Engineer: The target is a DUF6508 domain-containing protein from Acetoanaerobium: MNNKDKKQLLINLHVPNTEYKHEVFYKALQEMDDLIGDYSKYFIDMDVDKALELTATANYELCCALLTLTLREDYWSEGSFEERYKAGQIMDIVNRMIELLE

The starting binder is a nanobody, numbered sequentially along its chain: QVQLVESGGGLVQPGGSLRLSCAASGSIFIFNAMGWYRQAPGEQRESVASMTDNGLTYYADSVKGRFTISRDNAKNTVALQMNSLKPEDTAVYYCHAFLDSRDEHERYWGQGTQVTVSS

Predicted complex (target, then binder):
Amino acid sequence: MNNKDKKQLLINLHVPNTEYKHEVFYKALQEMDDLIGDYSKYFIDMDVDKALELTATANYELCCALLTLTLREDYWSEGSFEERYKAGQIMDIVNRMIELLE
Amino acid sequence: QVQLVESGGGLVQPGGSLRLSCAASGSIFIFNAMGWYRQAPGEQRESVASMTDNGLTYYADSVKGRFTISRDNAKNTVALQMNSLKPEDTAVYYCHAFLDSRDEHERYWGQGTQVTVSS
Repeated sequence: MNNKDKKQLLINLHVPNTEYKHEVFYKALQEMDDLIGDYSKYFIDMDVDKALELTATANYELCCALLTLTLREDYWSEGSFEERYKAGQIMDIVNRMIELLE
Repeated sequence: QVQLVESGGGLVQPGGSLRLSCAASGSIFIFNAMGWYRQAPGEQRESVASMTDNGLTYYADSVKGRFTISRDNAKNTVALQMNSLKPEDTAVYYCHAFLDSRDEHERYWGQGTQVTVSS
């Protein structure tokens, strides 16, 4: 997927009426081929909240790792993705990715 | 079979501390994550704290700064240091282990230990 199509897909994630947000974000990152299966190598011995503070200065690859982290965190800590979405942390990553694709 | 055994629950006054421990037996695998959930009567189970095998750590907002999770991967143990306990921390605490297998996500639960914070 080229950068123009990726950017449009990321922009489309701003739709507020998504019932299954985790699935929507997971499928988007999967379709873009930007899921980082080995995301944990970026975040050794780290508090997830501290990892998410990296968003403001992250490059595109690190953003993909951060978004993958938040999606996978929900598997071992149920409800965490919704908490982070409500806190604006998920969309902060998405907005950084859009900025970097310009 | 995998068994998770919790210890360290009890009755404590507000402002007090408790340390929960959990040991996994019957597994030769290092779990991808271990942690603690809690459930008060009439409420949904909630994640309290979790740690992956590489030290990536989650805390619920309600316990940040008061609770500290630690893990020994070689012993398949996880502990929760609970400081500055409040009446709202009263619940049954469940040890949880997560294994990410090729075909499915496997979840294991302890039987629970009661934590009561009351005068």

Analyst: All structures and outcomes here are computed, with each effect inferred by comparing predicted interfaces rather than measured.

Engineer: How does His105Ser, in the binder's CDR3, change affinity for the target?

Analyst: It is predicted to lower it. His105 rests against the target's Tyr75, whereas serine makes no lasting contact and is probably too short to reach that ring. The starting design remains the template, meaning the best design so far.

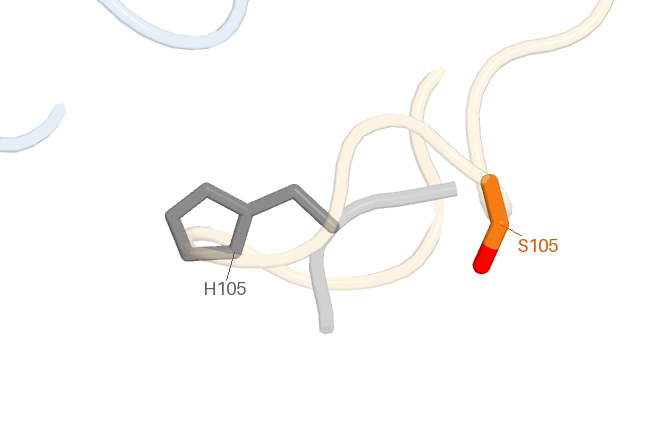
His105Ser, with the old binder laid onto the new pose, shows the old side chain in gray and the new in orange, with no target residue (blue in the close-ups) near enough to draw. In every panel, a dashed line is a polar contact in that particular model; some don't hold up in repeat predictions, and the text doesn't count them.

Engineer: Suppose we swap in Tyr58Arg/His105Phe, in CDR2 and CDR3. Is that an upgrade for binding?

Analyst: Yes, a predicted upgrade. Tyr58 lies against the target's Ser77 and Ser80 and hydrogen-bonds to Glu83. Arginine hydrogen-bonds to Ser77 and brings a positive charge that forms a salt bridge with Glu83. Phe105 keeps the contact with the target's Tyr75, using a less polar ring. Either swap could be responsible, and both enter the template.

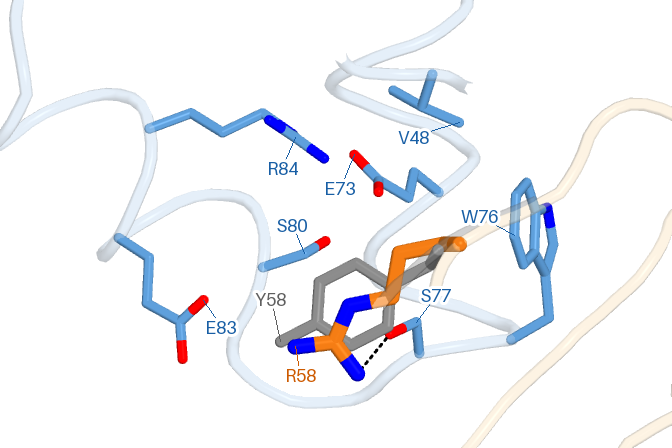
Tyr58Arg is shown with target residues including Trp76, Ser77, Ser80 and Glu83.

Engineer: Imagine a version that differs from the template only by Gly55Glu, in CDR2. How does its affinity compare?

Analyst: Lower, in the model. Gly55 makes a backbone hydrogen bond with Met46 in a target loop. Glutamate loses that bond and presses against the target's Asp45, so repulsion between the negative charges is a likely cause. Glycine stays.

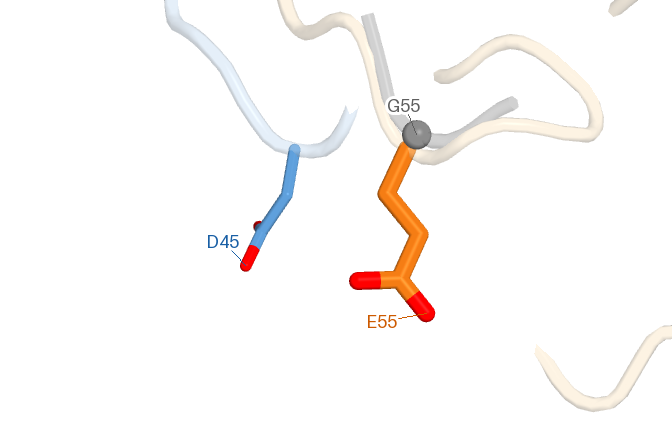
Gly55Glu is shown with the target's Asp45.

Engineer: What does Asp100Glu, in CDR3, do to affinity?

Analyst: It probably raises it, going by the prediction. Both acids form a salt bridge with Arg72 on a target helix, and glutamate's extra methylene may let the charges meet more comfortably. The gain comes even though the binder's Asp61 now sits near the target's similarly charged Asp49. Glu100 joins the template.

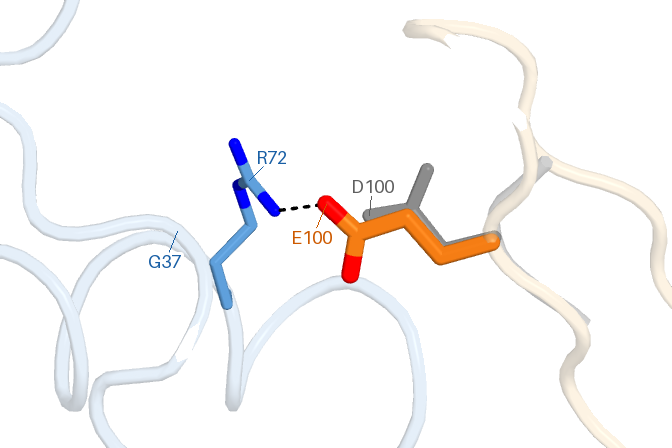
Asp100Glu is shown with the target's Gly37 and Arg72.

Engineer: Would Phe98Leu, also in CDR3, be an upgrade?

Analyst: No, it is predicted to be more of a wash. Leucine nestles against the target's Tyr75 and Trp76 just as phenylalanine does, which suggests that hydrophobic bulk is enough here without an aromatic ring. The binder's Gly55 also loses its backbone bond to the target's Met46, at no evident cost. Phe98 stays.

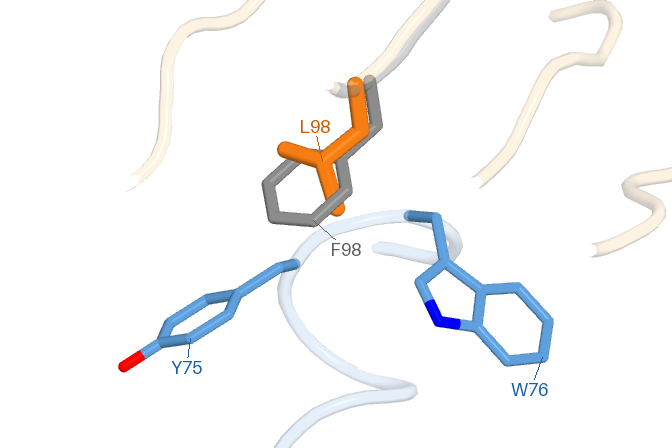
Phe98Leu is shown with the target's Tyr75 and Trp76.

Engineer: Take the template with Asn54Leu/Phe105His, in CDR2 and CDR3. How does that compare?

Analyst: Predicted affinity is roughly unchanged. Asn54 hydrogen-bonds to the target's Ser40 and touches Lys41. Leucine gives up both but still leans on Ser40 and keeps the backbone bond to Asp45. His105 retains the target's Tyr75 while losing a contact that Phe105 makes with Arg72 in the template.

Elsewhere, the binder's Gly55 and His96 let go of the target's Met46 and Trp76, respectively. The pair is tolerated, although opposing effects could be cancelling, and neither swap is kept.

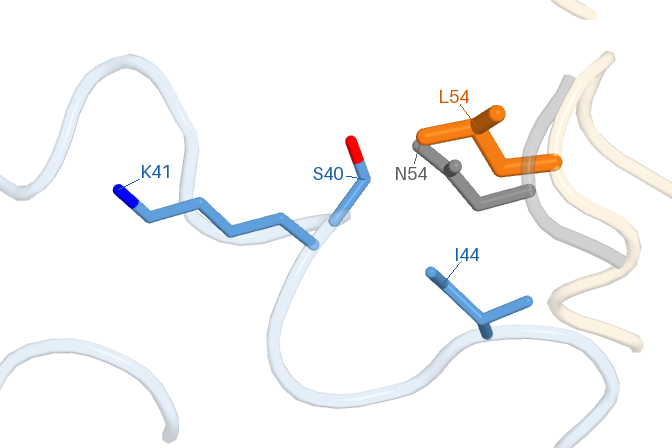
Asn54Leu is shown with the target's Ser40, Lys41 and Ile44.

Engineer: How does Gly55Asn/Phe105Ser affect affinity?

Analyst: It is expected to lower it. Asn55 trades the backbone bond with the target's Met46 for a hydrogen bond and close contact with Asp45. Ser105 no longer holds the target's Tyr75 or Arg72. The binder's Asn54 also packs less against the target's Ser40, and its His96 leaves Trp76.

Serine at 105 is unfavorable by itself in the first step, so it is the likelier cause, but this step cannot separate the swaps. The template stands.

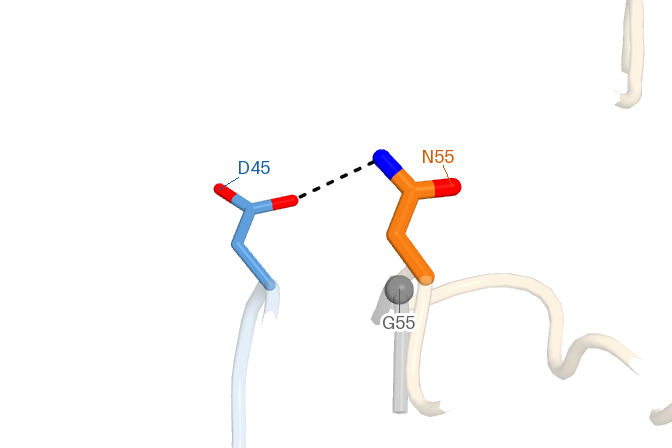
Gly55Asn is shown with the target's Asp45.

Engineer: Suppose we put Leu56Tyr into CDR2. Does binding improve?

Analyst: No, the model gives a large downgrade. Leu56 tucks into a hydrophobic pocket formed by the target's Tyr39, Phe43, Val48 and Leu69. Tyrosine keeps only Val48 of these, lying instead against Asp47 and hydrogen-bonding to Asp49 and Arg84. It seems too large or too polar for the pocket.

The surroundings shift too. The binder's Ser50, Asn54 and Gly55 lose their bonds to the target backbone, and its Asp61 comes near the target's acidic Glu83. New contacts from the binder's Arg58 to the target's Glu73 and Ser80 do not compensate. Leu56 stays.

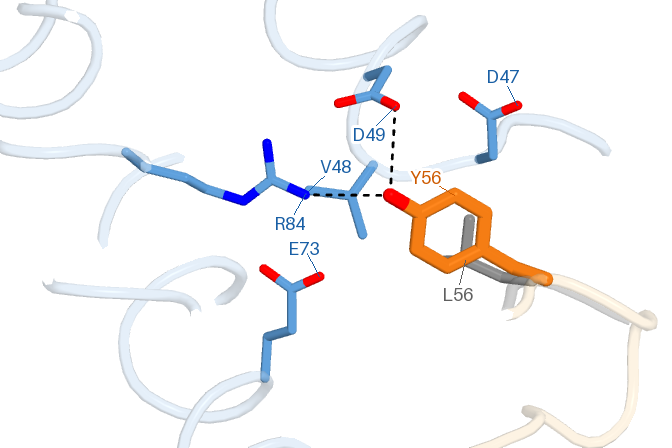
Leu56Tyr, with the old binder laid onto the new pose, is shown with target residues including Asp47, Val48, Asp49 and Arg84.

Engineer: Picture the template with only Asp53Asn, in CDR2. Where does its affinity fall?

Analyst: At about the same predicted level. Either residue only grazes the target's Ser40, so the charge removed probably has little to do at the interface. Asp53 remains.

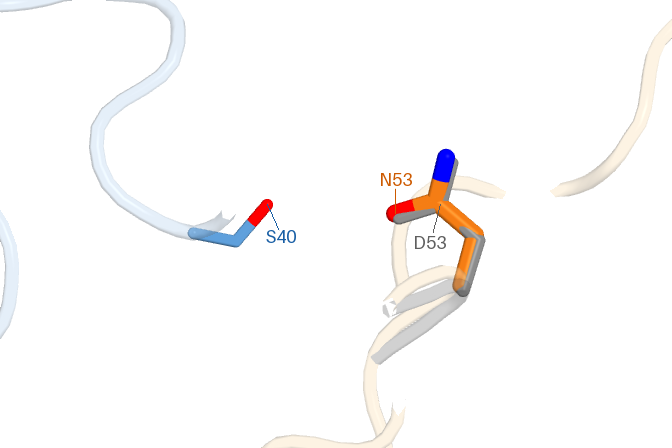
Asp53Asn is shown with the target's Ser40.

Engineer: How does Arg107Leu, in CDR3, change affinity?

Analyst: It probably leaves it unchanged, by the prediction. Arg107 hydrogen-bonds to the backbone of the target's Tyr75. Leucine's side chain cannot do that and just brushes the residue, while the binder's Glu100 settles closer against the target's Arg72. The lost bond may be worth little, since water can often replace such a partner. The swap is not kept.

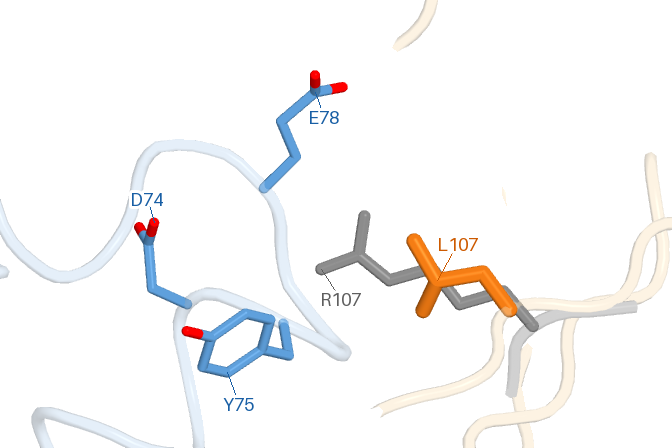
Arg107Leu is shown with the target's Asp74, Tyr75 and Glu78.

Engineer: Say we swap in Gly55Tyr. Is that an upgrade?

Analyst: No, the modelled result is about even. Tyrosine lies against the target's Asp45, and the backbone bond to Met46 disappears. Since this large neutral residue is tolerated, glutamate's penalty here more plausibly comes from charge than from size or the lost bond. Gly55 is retained.

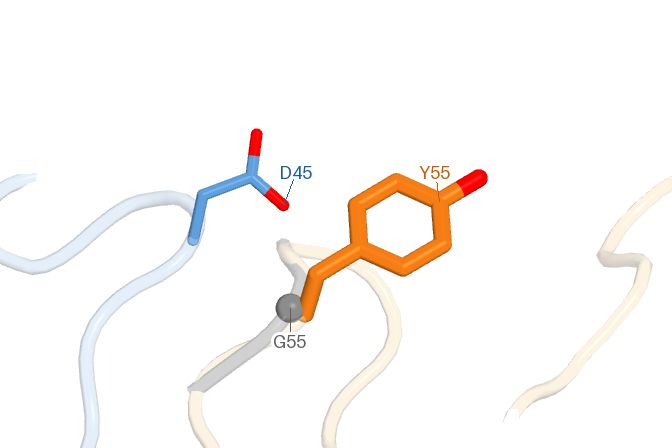
Gly55Tyr is shown with the target's Asp45.

Engineer: Consider a version differing only by Arg107Ile. How does it compare?

Analyst: Its computed affinity is comparable. Like leucine, isoleucine drops the hydrogen bond to the target's Tyr75 backbone and hardly reaches that residue. The binder's Gly55 again loses its bond to the target's Met46. Both swaps at 107 suggest that arginine is dispensable, but neither improves on it, so it stays.

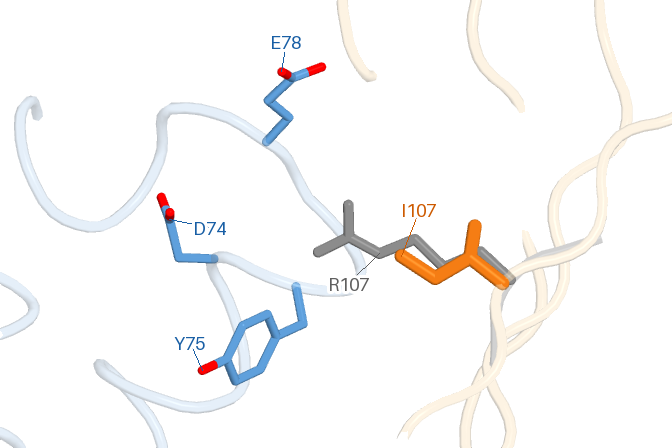
Arg107Ile is shown with the target's Asp74, Tyr75 and Glu78.

Engineer: What happens to affinity with Ser50Leu, in CDR2?

Analyst: Little change is predicted. Ser50 touches the target's Trp76 and hydrogen-bonds to its backbone, while leucine keeps only the packing. The binder's Ala33 loses the target's Trp76, and its framework Tyr37 loses Glu78. In exchange, the binder's Arg58 gains contact with the target's Trp76 and a salt bridge with Glu73. Gains and losses appear to balance, and Ser50 stays.

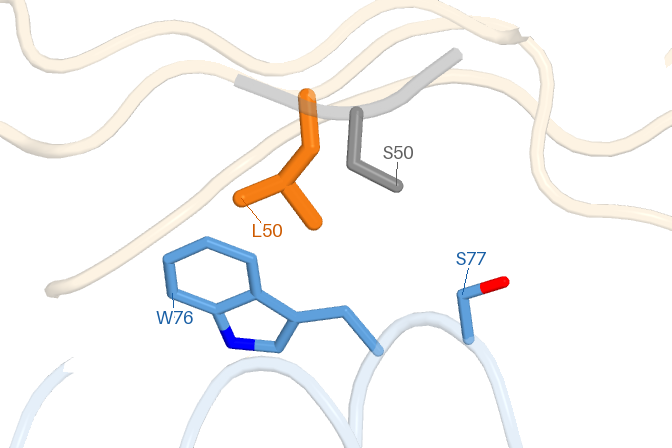
Ser50Leu is shown with the target's Trp76 and Ser77.

Engineer: Suppose we introduce Asn54Gly/Glu100Asp. Would binding benefit?

Analyst: No, that is a predicted downgrade. Gly54 keeps the backbone bond with the target's Asp45 but has no side chain to meet Ser40 or Lys41. Asp100 still forms the salt bridge with the target's Arg72, yet it undoes a swap that helps on its own. That reversal probably contributes, and glycine's share is unknown. Neither is carried forward.

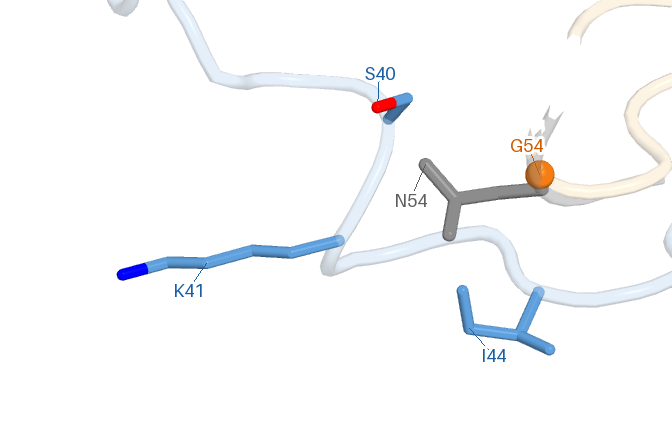
Asn54Gly is shown with the target's Ser40, Lys41 and Ile44.

Engineer: Imagine the template with just Leu56Arg. How does its affinity compare?

Analyst: Far lower, as predicted. Leucine fills the pocket lined by the target's Tyr39, Phe43, Val48 and Leu69. With arginine, the model cannot place the binder reliably, so there are no new contacts to interpret. Burying a long, charged side chain there would be costly, which fits the inference from tyrosine that this site needs something compact and nonpolar. Leu56 stays.

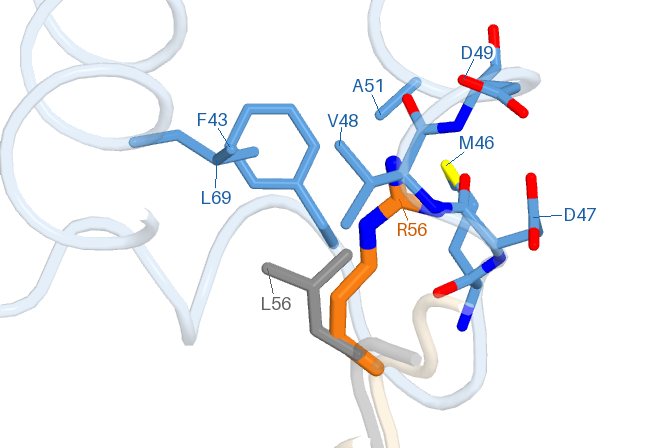
Leu56Arg, with the variant laid onto the earlier design's pose, is shown with target residues including Phe43, Met46, Val48 and Leu69.

Engineer: How does Thr57His, in CDR2, change affinity?

Analyst: It is predicted to raise it. Thr57 makes backbone hydrogen bonds with the target's Met46 and Val48. Histidine preserves them, adds a side-chain bond to the Met46 backbone and lays its ring against Met46 and Asp47.

The binder's Leu56 and Arg58 also gain packing against the target's Ser40 and Ser77, respectively. This closer fit seems to outweigh losing the Gly55 backbone bond and Arg58's salt bridge with the target's Glu83. His57 enters the template.

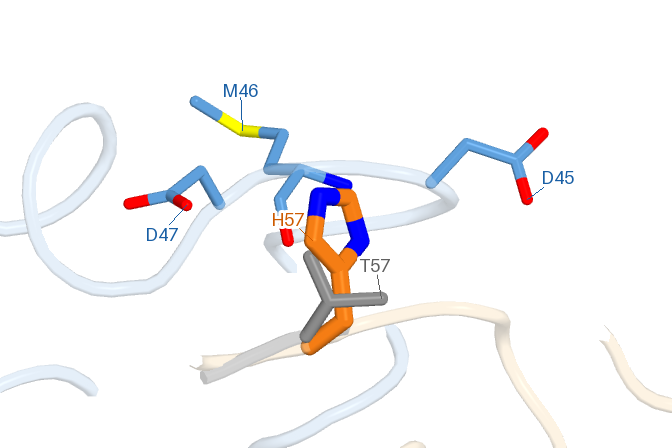
Thr57His is shown with the target's Asp45, Met46 and Asp47.

Engineer: Which design is best overall?

Analyst: The one carrying Thr57His/Tyr58Arg/Asp100Glu/His105Phe. It is predicted to bind far better than the starting design, and its interface is modelled with confidence.

Its sequence is: QVQLVESGGGLVQPGGSLRLSCAASGSIFIFNAMGWYRQAPGEQRESVASMTDNGLHRYADSVKGRFTISRDNAKNTVALQMNSLKPEDTAVYYCHAFLESRDEFERYWGQGTQVTVSS

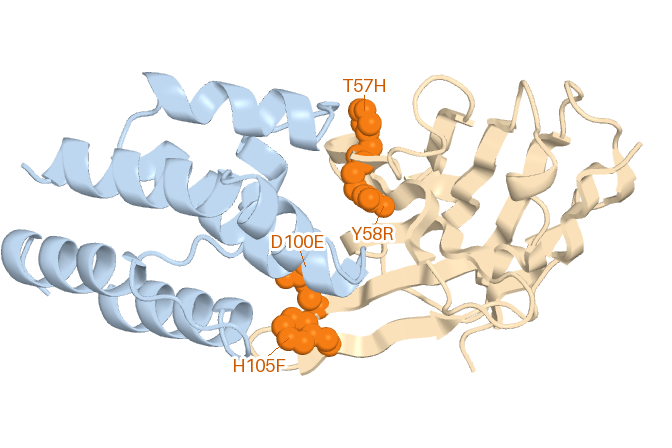
The whole final complex is shown with the target in pale blue, the binder in pale orange and the side chains that differ from the start as orange spheres.

Engineer: What does this target want from a binder?

Analyst: The predictions favor a compact hydrophobic residue at binder position 56, with leucine filling the target's pocket around Tyr39, Phe43, Val48 and Leu69. Beside it, binder positions 54 and 57 pair through their backbones with the target's stretch from Asp45 to Val48, and histidine at 57 adds packing and hydrogen bonding. Arginine at 58 lies against the target's Trp76 and Ser77, though its benefit is never isolated.

In CDR3, they favor glutamate over aspartate at 100, opposite the target's Arg72. Position 98 suits a hydrophobic side chain against the target's Tyr75 and Trp76, and 105 suits a ring that reaches Tyr75. Binder positions 50, 53 and 107 tolerate the swaps tried.

The predictions argue against a negative charge at 55 beside the target's Asp45, against shortening 105 to serine and, most strongly, against a bulky polar or charged side chain at 56.